SdhE, the FAD assembly factor of Gammaproteobacteria, is a small bacterial protein that helps attach the FAD cofactor to succinate dehydrogenase. The sequence used here may be one domain of it.

Target sequence: MDHNRLRWAARRGMLELDLLLTTFVERGYPQARPEDQARFERLLTCEDQDLFGWLMGRSEAPDAELRAIVAVVLDVCRAAP

The binder is a nanobody of 124 residues, numbered sequentially along its chain.

Starting nanobody: QVQLQESGGGLVQAGGSLRLSCATSTHIDDLMLVAWFRQAPGKEREFVAVLRIFPDSTDYANSVKNRFTISRDNAKNTVYLQMNSLKPEDTAVYYCAAAERNGSYRKPESYANWGQGTQVTVSS

Structure prediction before any mutation:
């Protein structure tokens, strides 16, 4: 399983971004549907500035697939204790 | 700690091709980013291309898109930059850089490991 590589890829060196991405890796990704797992892996290929803007609600991702997974990540993170 | 050694630079006519190699001292799958930067005299080092190891993806500077291709050969621990349709503006020292952390890939500051550079000169 590539979970350790996924965890490694999610760490960007930006506090707020790392918290959101690693929370999803630990709490959301294992339970996610295969299509959302693939969307998250694609999200990890994006630049940090874009990820930060989308996840902080300062800009909107340009395509529906990225917008969908951003919403899923935020839902999981809001549900975390 | 990761050592990088570039090769393949040289003098080539405009319109020609070169393939640069970057040999890494570690397995490529132990890295997250391998990129090429270039620096012309008196200018800042600029992003050329990146290979993200996981998730597997590539990106390029607009000035080289569709002319340059980054690739890898895991068996040889080597990353390549195939440069086609070369222009005099491509003249520079080309540097290989590597990072063990995913993240911003267009900034030189994101990379802890650098090669010595290889000169590419494109004559008109």
């Amino acid at each position: 399983m590539d979970h350790n590589r996924l965890r490694w890829a999610a760490r960007r060196g930006m506090l707020e971004l790392d918290l959101l991405l690693t929370t999803f890796v630990e709490r959301g990704y294992p339970q996610a549907r295969p299509e959302d797992q693939a969307r998250f892996e694609r999200l990890l290929t994006c630049e940090d500035q874009d990820l930060f803007g989308w996840l902080m609600g300062r800009s909107e991702a340009p395509d529906a697939e990225l917008r969908a997974i951003v919403a899923v990540v935020l839902d999981v993170c809001r549900a975390a204790p | 700690q990761v050592q990088l050694q570039e090769s393949g630079g040289g003098l080539v006519q405009a319109g020609g091709s070169l393939r640069l190699s970057c040999a890494t001292s570690t397995h490529i799958d132990d890295l997250m980013l391998v990129a090429w930067f270039r620096q012309a005299p008196g200018k800042e080092r600029e992003f050329v291309a990146v290979l993200r190891i996981f998730p597997d993806s590539t990106d390029y500077a607009n000035s080289v898109k569709n002319r340059f291709t980054i690739s890898r050969d895991n068996a040889k621990n080597t990353v390549y930059l195939q440069m086609n349709s070369l222009k005099p503006e491509d003249t520079a020292v080309y540097y290989c850089a590597a990072a063990e952390r995913n993240g911003s890939y267009r900034k030189p500051e994101s990379y802890a490991n650098w090669g010595q550079g290889t000169q590419v000169t494109v004559s008109s």

Every statement about structure or binding here is the output of a computation; nothing has been measured.

The target site mixes characters. Its helices contribute R5, L6, W8, A9, E41, L44, T45, D48 and Q49, and its loops contribute R11, R12, G13, C46 and E47. Greasy patches therefore lie beside both basic and acidic ones. In the starting model, the nanobody's CDR1 places M32 on target W8 and A9. In CDR2, F54 covers target R5, L6 and A9, P55 and S57 touch T45, and R52 reaches the T45 backbone while sitting near the like-charged R12. In CDR3, R101 lies along target R11, R12 and G13, N102 bonds to the A9 backbone, S104 bonds to D48, Y105 rests on E47, and R106 forms a salt bridge with E47. This design is the baseline, and each mutant is compared with the best design so far.

The mutant N102E changes a CDR3 residue, and its predicted effect is negative. In the baseline, N102 contacts target A9 and R12 and its side chain hydrogen-bonds to the A9 backbone. With glutamate, the model no longer places the binder reliably. A likely reason is that a charged, longer side chain suits this spot less well than a neutral amide, even with basic R12 nearby. The baseline stays.

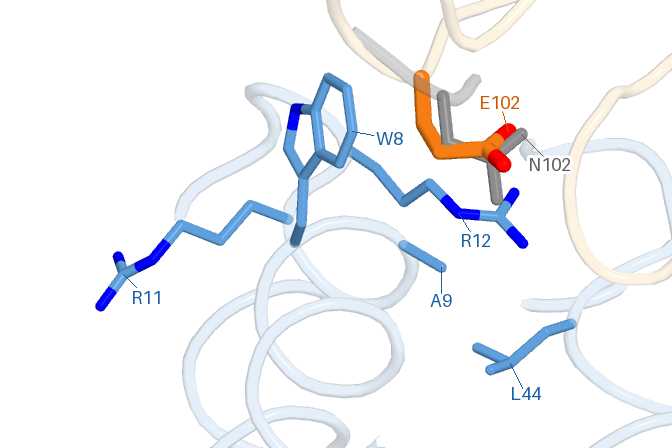
The N102E swap, old side chain gray and new one orange, laid onto the earlier pose beside target W8, A9, R11, R12 and L44 in blue. Only one of the repeated predictions is pictured each time, with dashes for its possible hydrogen bonds; the text follows the consensus of the predictions, so the two can differ.

Next comes Y105F, also in CDR3, and the modelled interface improves. Tyrosine and phenylalanine both rest on target E47, but F105 adds a hydrogen bond from its own backbone to E47. Elsewhere, R52 is no longer close to R12, and S57 loses its contact with T45. The swap removes only a hydroxyl, which had no recorded partner, so the gain may come from burying a less polar ring. Y105F joins the baseline.

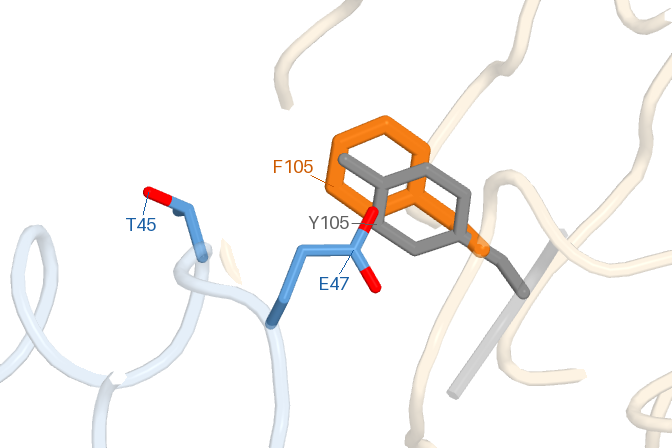
The Y105F swap, with target T45 and E47.

In CDR2, R52F follows, and again the predicted effect is positive. Arginine's side chain hydrogen-bonds to the backbone of target T45 and packs against that residue; phenylalanine gives up the bond and keeps the packing. Neighboring F54 now also touches target E41. The inference is that an uncharged aromatic ring suits this surface better than a charged chain, despite the lost bond. F52 is carried forward.

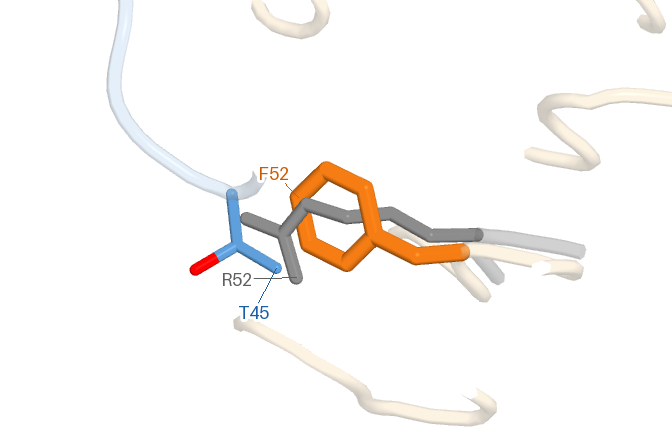
The R52F swap, with target T45.

R101L+R106K alters two basic CDR3 residues, and the modelled interface deteriorates sharply. R101 had covered target R11, R12 and G13, while R106 had held E47 through a salt bridge, packing and a backbone hydrogen bond. The double mutant has no dependable pose. Lysine keeps the positive charge whereas leucine discards it, but the pair was tried together, so the damage cannot be assigned to either swap. The baseline is unchanged.

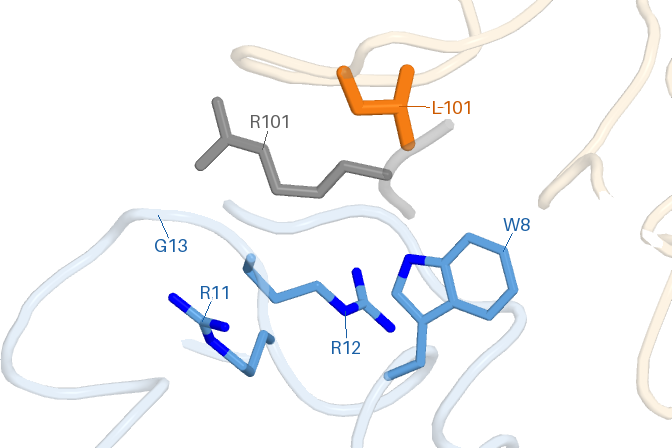
The R101L swap laid onto the earlier pose, with target W8, R11, R12 and G13.

The mutant D30N+S104A combines a CDR1 swap with a CDR3 swap, and its predicted effect is strongly negative. Position 30 only grazes target W8 and position 104 only grazes E47 and D48, both before and after. The listed contacts therefore do not explain the size of the loss, nor do they show which swap causes it. Both are dropped.

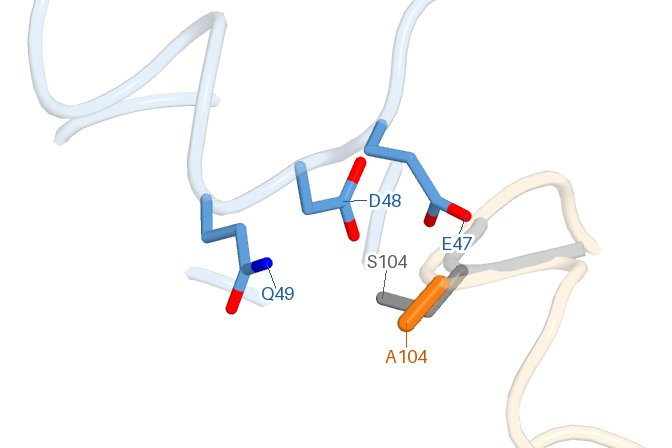
The S104A swap, with target E47, D48 and Q49.

S57N+G103K+R106Y spans CDR2 and CDR3, and for this triple mutant the computed outcome is much worse. S57 had lightly touched target T45, and G103 had skimmed R12, E47 and D48. R106 had carried the salt bridge to E47, which tyrosine cannot form. Losing that charge pairing is a plausible contributor, but with three swaps and no trustworthy pose, blame cannot be divided. The baseline stands.

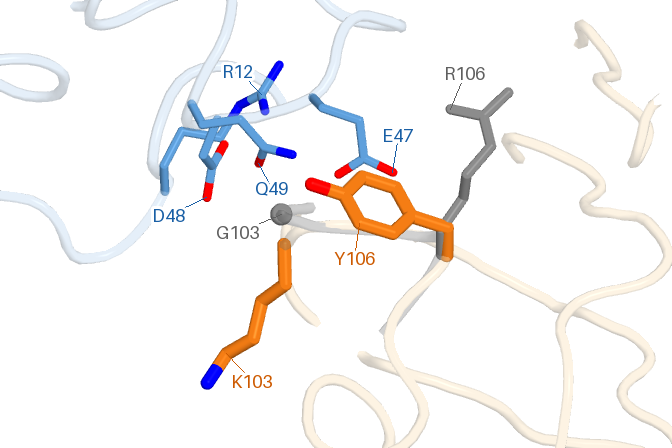
The G103K and R106Y swaps laid onto the earlier pose, with target R12, E47, D48 and Q49.

With K107R, near the end of CDR3, the predicted effect is neutral. Neither lysine nor arginine makes a lasting contact with the target, and both carry a positive charge, so little change is unsurprising. The swap is not adopted.

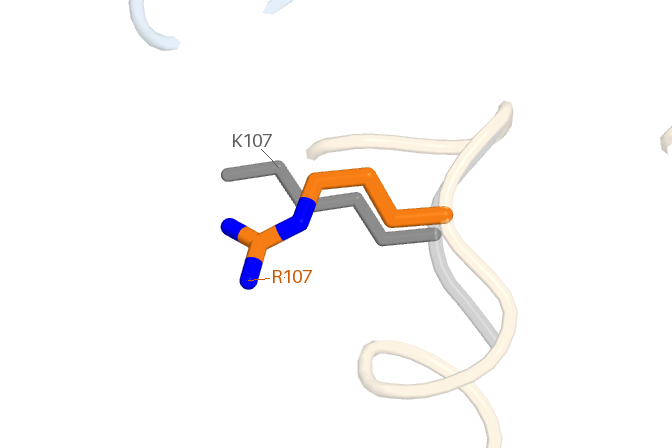
The K107R swap, with no target residue close enough to be drawn.

I53T+S57T changes two CDR2 positions, and the modelled interface improves. I53 merely brushed target R5, whereas T53 hydrogen-bonds to it. S57 skimmed target T45, whereas T57 packs against it. A polar side chain facing an arginine, and an extra methyl group facing T45, are both reasonable sources of the gain, though their shares are unknown. Both threonines enter the baseline.

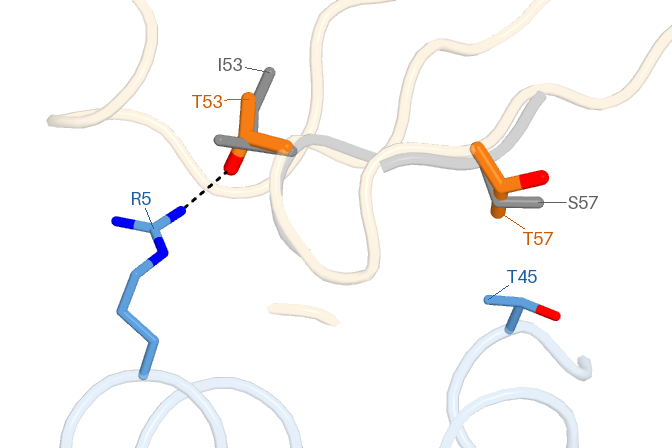
The I53T and S57T swaps, with target R5 and T45.

D30S+S104R+K107R touches CDR1 and CDR3, and its predicted effect is positive. The clearest new contact is R104, which packs on target Q49 and hydrogen-bonds to it, where S104 had only grazed E47 and D48. S30 still just brushes W8, and R107 shifts its faint contact from Q49 to E47. G103 gains a backbone-to-backbone hydrogen bond with D48. There are costs: T57 loses its packing on T45, and N102 lets go of A9. Added positive charge near acidic E47 and D48 may help, but the three swaps are not separated. All three are carried forward.

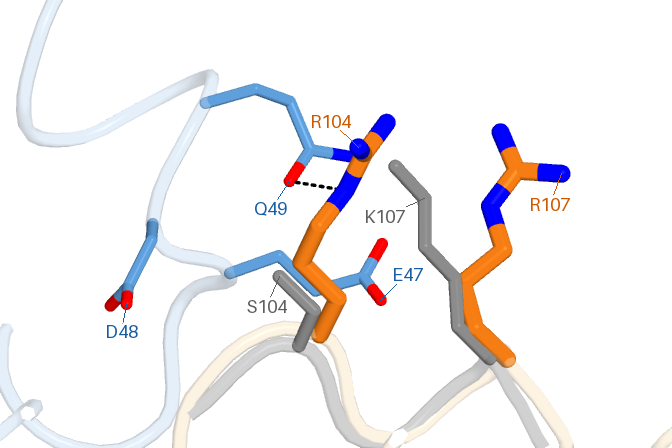
The S104R and K107R swaps, with target E47, D48 and Q49.

In CDR1, D29E leaves the prediction essentially level. The backbone of residue 29 hydrogen-bonds to target R5 in both versions, and the longer glutamate adds a salt bridge to R5. That extra contact brings no visible benefit; perhaps the existing aspartate already supplies enough negative charge nearby. D29 remains.

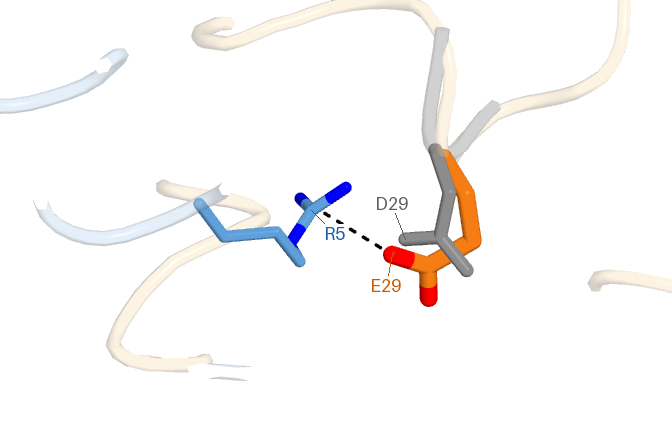
The D29E swap, with target R5.

N102G strips the side chain from a CDR3 position, and the modelled interface deteriorates badly. In the current baseline, N102 packs on target R12 and its side chain hydrogen-bonds to the L44 backbone. Glycine merely grazes R12 and D48, and R106 loses its salt bridge with E47. As this is a single swap, the predicted loss belongs to it, most simply because glycine has no side chain to make those contacts. N102 stays.

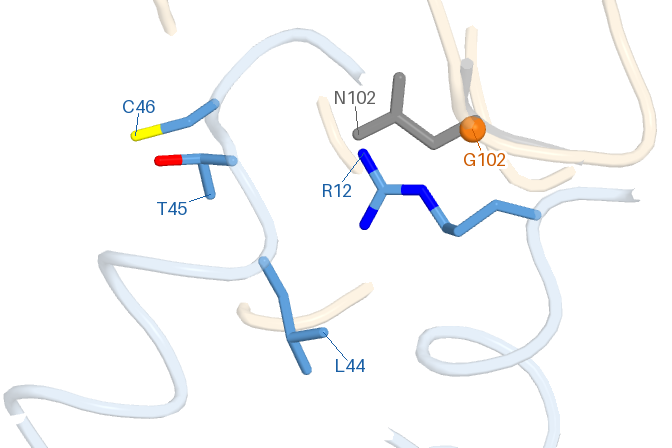
The N102G swap, with target R12, L44, T45 and C46.

For D29S+R104Y, the predicted effect is negative, though less severe. S29 keeps the backbone hydrogen bond to target R5. Y104 packs on D48 and Q49 but loses arginine's hydrogen bond to Q49, while N102 regains a bond to the A9 backbone. Removing a positive charge beside D48 may matter, but so may removing the negative charge near R5. Neither swap is kept.

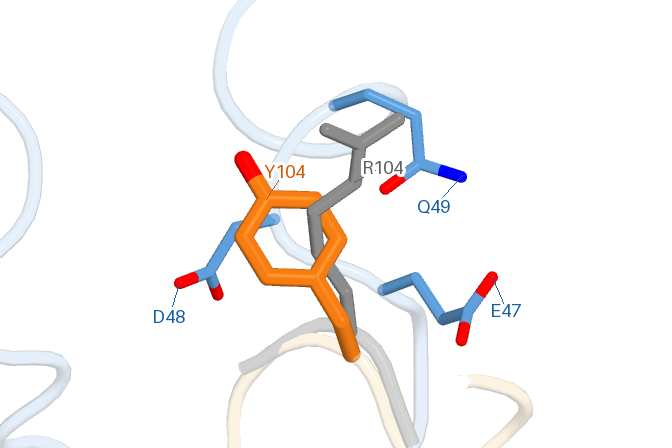
The R104Y swap, with target E47, D48 and Q49.

F54E puts an acid at the center of CDR2, and the computed result is far worse. F54 spreads over target R5, L6, A9 and E41; with glutamate, the binder has no reliable placement. The likeliest reason is that a charged chain is a poor substitute for a ring against L6 and A9, and it also brings a negative charge toward E41. F54 is retained.

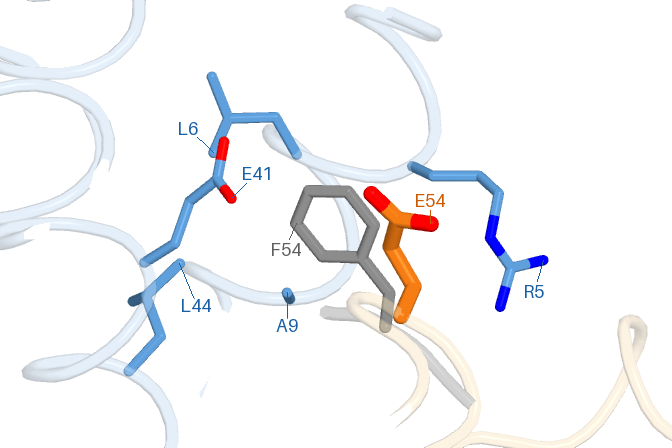
The F54E swap laid onto the earlier pose, with target R5, L6, A9, E41 and L44.

M32E+F105Y pairs a CDR1 swap with a return to tyrosine in CDR3, and the modelled interface collapses. M32 had rested on target W8 and A9, and F105 on E47, with a backbone hydrogen bond there too. No dependable pose survives. A charge placed against W8 and A9 is an obvious suspect, but the pair leaves it unproven. The baseline holds.

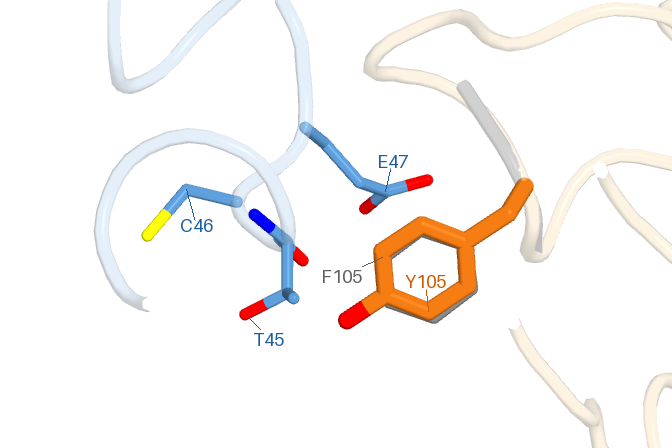
The F105Y swap laid onto the earlier pose, with target T45, C46 and E47.

Three contact residues change in M32Y+F52Y+F105L, and the predicted effect is heavily negative. The baseline side chains had covered W8 and A9, T45, and E47 respectively, and the mutant's placement is uncertain. Two swaps add a hydroxyl and one removes an aromatic ring, so any of them could contribute. None is adopted.

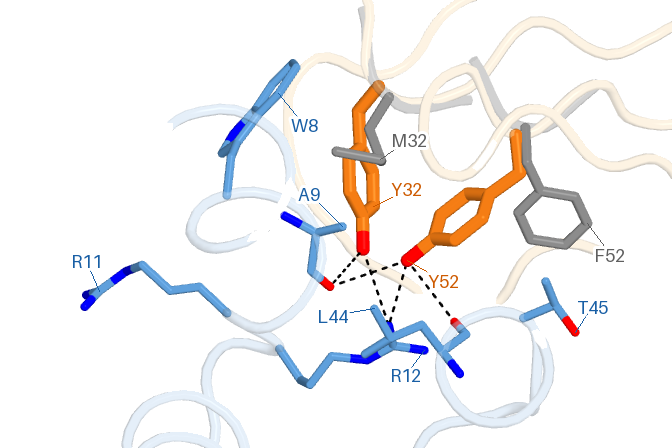
The M32Y and F52Y swaps, with target W8, A9, R11, R12, L44 and T45.

M32F tests CDR1 position 32 alone, and the modelled interface is much poorer. Phenylalanine still packs on target W8 and A9, yet R101 loses R11 and G13, while N102 gains a bond to the C46 backbone. Perhaps the bulkier, stiffer ring fits less well than methionine's flexible chain and disturbs the neighboring loop. M32 stays.

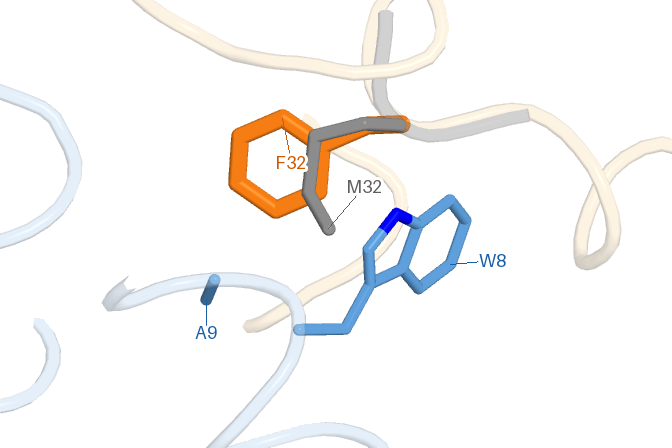
The M32F swap, with target W8 and A9.

F52R+F105Y restores the starting residues at both positions, and the predicted effect is strongly negative. R52 recovers its hydrogen bond to the T45 backbone and N102 recovers A9, but F105's backbone bond to E47 disappears. F54 loses E41, G103 loses its bond with D48, and R104 no longer packs on Q49. The regained bonds evidently do not compensate in the model. The two phenylalanines remain, although their separate shares are unresolved here.

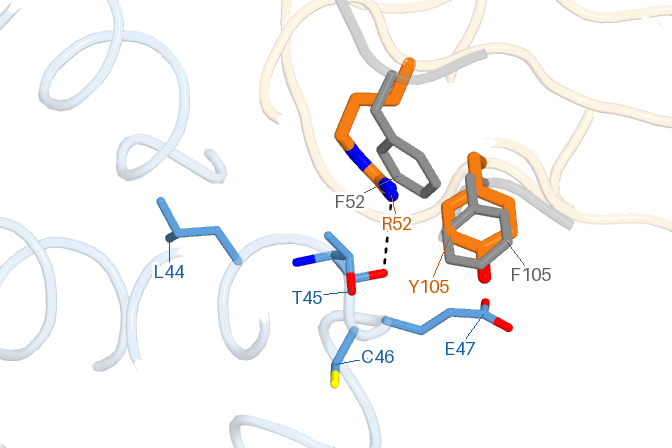
The F52R and F105Y swaps, with target L44, T45, C46 and E47.

N102E is tried again, now in the improved baseline, and the predicted outcome is far worse. Asparagine's contact with R12 and its bond to the L44 backbone give way to an unreliable pose. As before, a charged, longer side chain seems unsuited to this position. The baseline keeps N102.

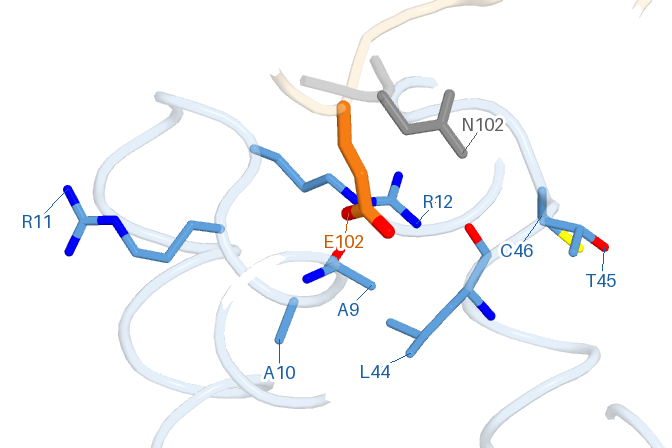
The N102E swap laid onto the earlier pose, with target A9, A10, R11, R12, L44, T45 and C46.

G103S, in CDR3, makes no appreciable difference to the prediction. The backbone-to-backbone hydrogen bond with target D48 is present with either residue, and serine's small side chain adds no listed contact. The swap is not carried forward.

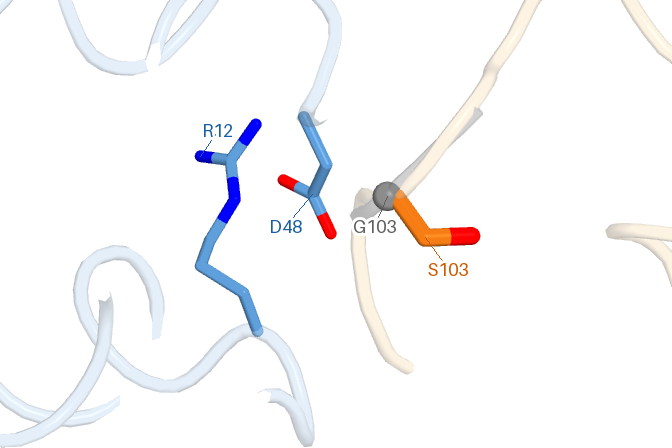
The G103S swap, with target R12 and D48.

The best design is therefore the baseline set by D30S+S104R+K107R, which also carries Y105F, R52F, I53T and S57T. It is predicted to be far better than the starting nanobody, with a confidently modelled interface.

Final nanobody: QVQLQESGGGLVQAGGSLRLSCATSTHIDSLMLVAWFRQAPGKEREFVAVLFTFPDTTDYANSVKNRFTISRDNAKNTVYLQMNSLKPEDTAVYYCAAAERNGRFRRPESYANWGQGTQVTVSS

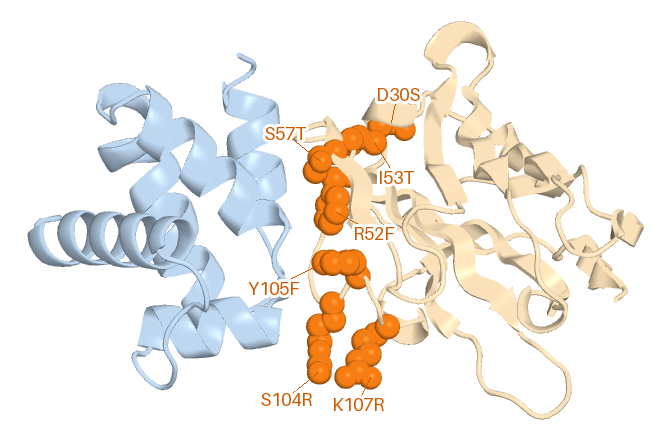
The whole final complex, target pale blue and nanobody pale orange, with the side chains that differ from the start shown as orange spheres.

For this target, the predictions favor a binder that matches each patch in kind. Against W8 and A9, binder position 32 wants methionine: phenylalanine alone is much worse, and tyrosine and glutamate fail in combinations. Position 54 needs a greasy ring over L6 and A9, not an acid. Phenylalanine is favored at 52, against T45, and at 105, against E47; each helps alone, and mutants that replace them fare badly, though always alongside other swaps. Position 102 calls for asparagine, since both glycine and glutamate are harmful.

Around the acidic E47 and D48, positive charge looks useful. R106 pairs with E47, and R104 reaches Q49 beside them, but the evidence for both comes from combined swaps. The same caution applies to R101 along R11, R12 and G13, and to T53 facing R5. Positions 103 and 107 tolerate the small changes G103S and K107R, and D29E adds a salt bridge without predicted gain. The contacts to avoid losing are the well-packed ones at 32, 54 and 102; an extra hydrogen bond or salt bridge on paper does not guarantee a better prediction.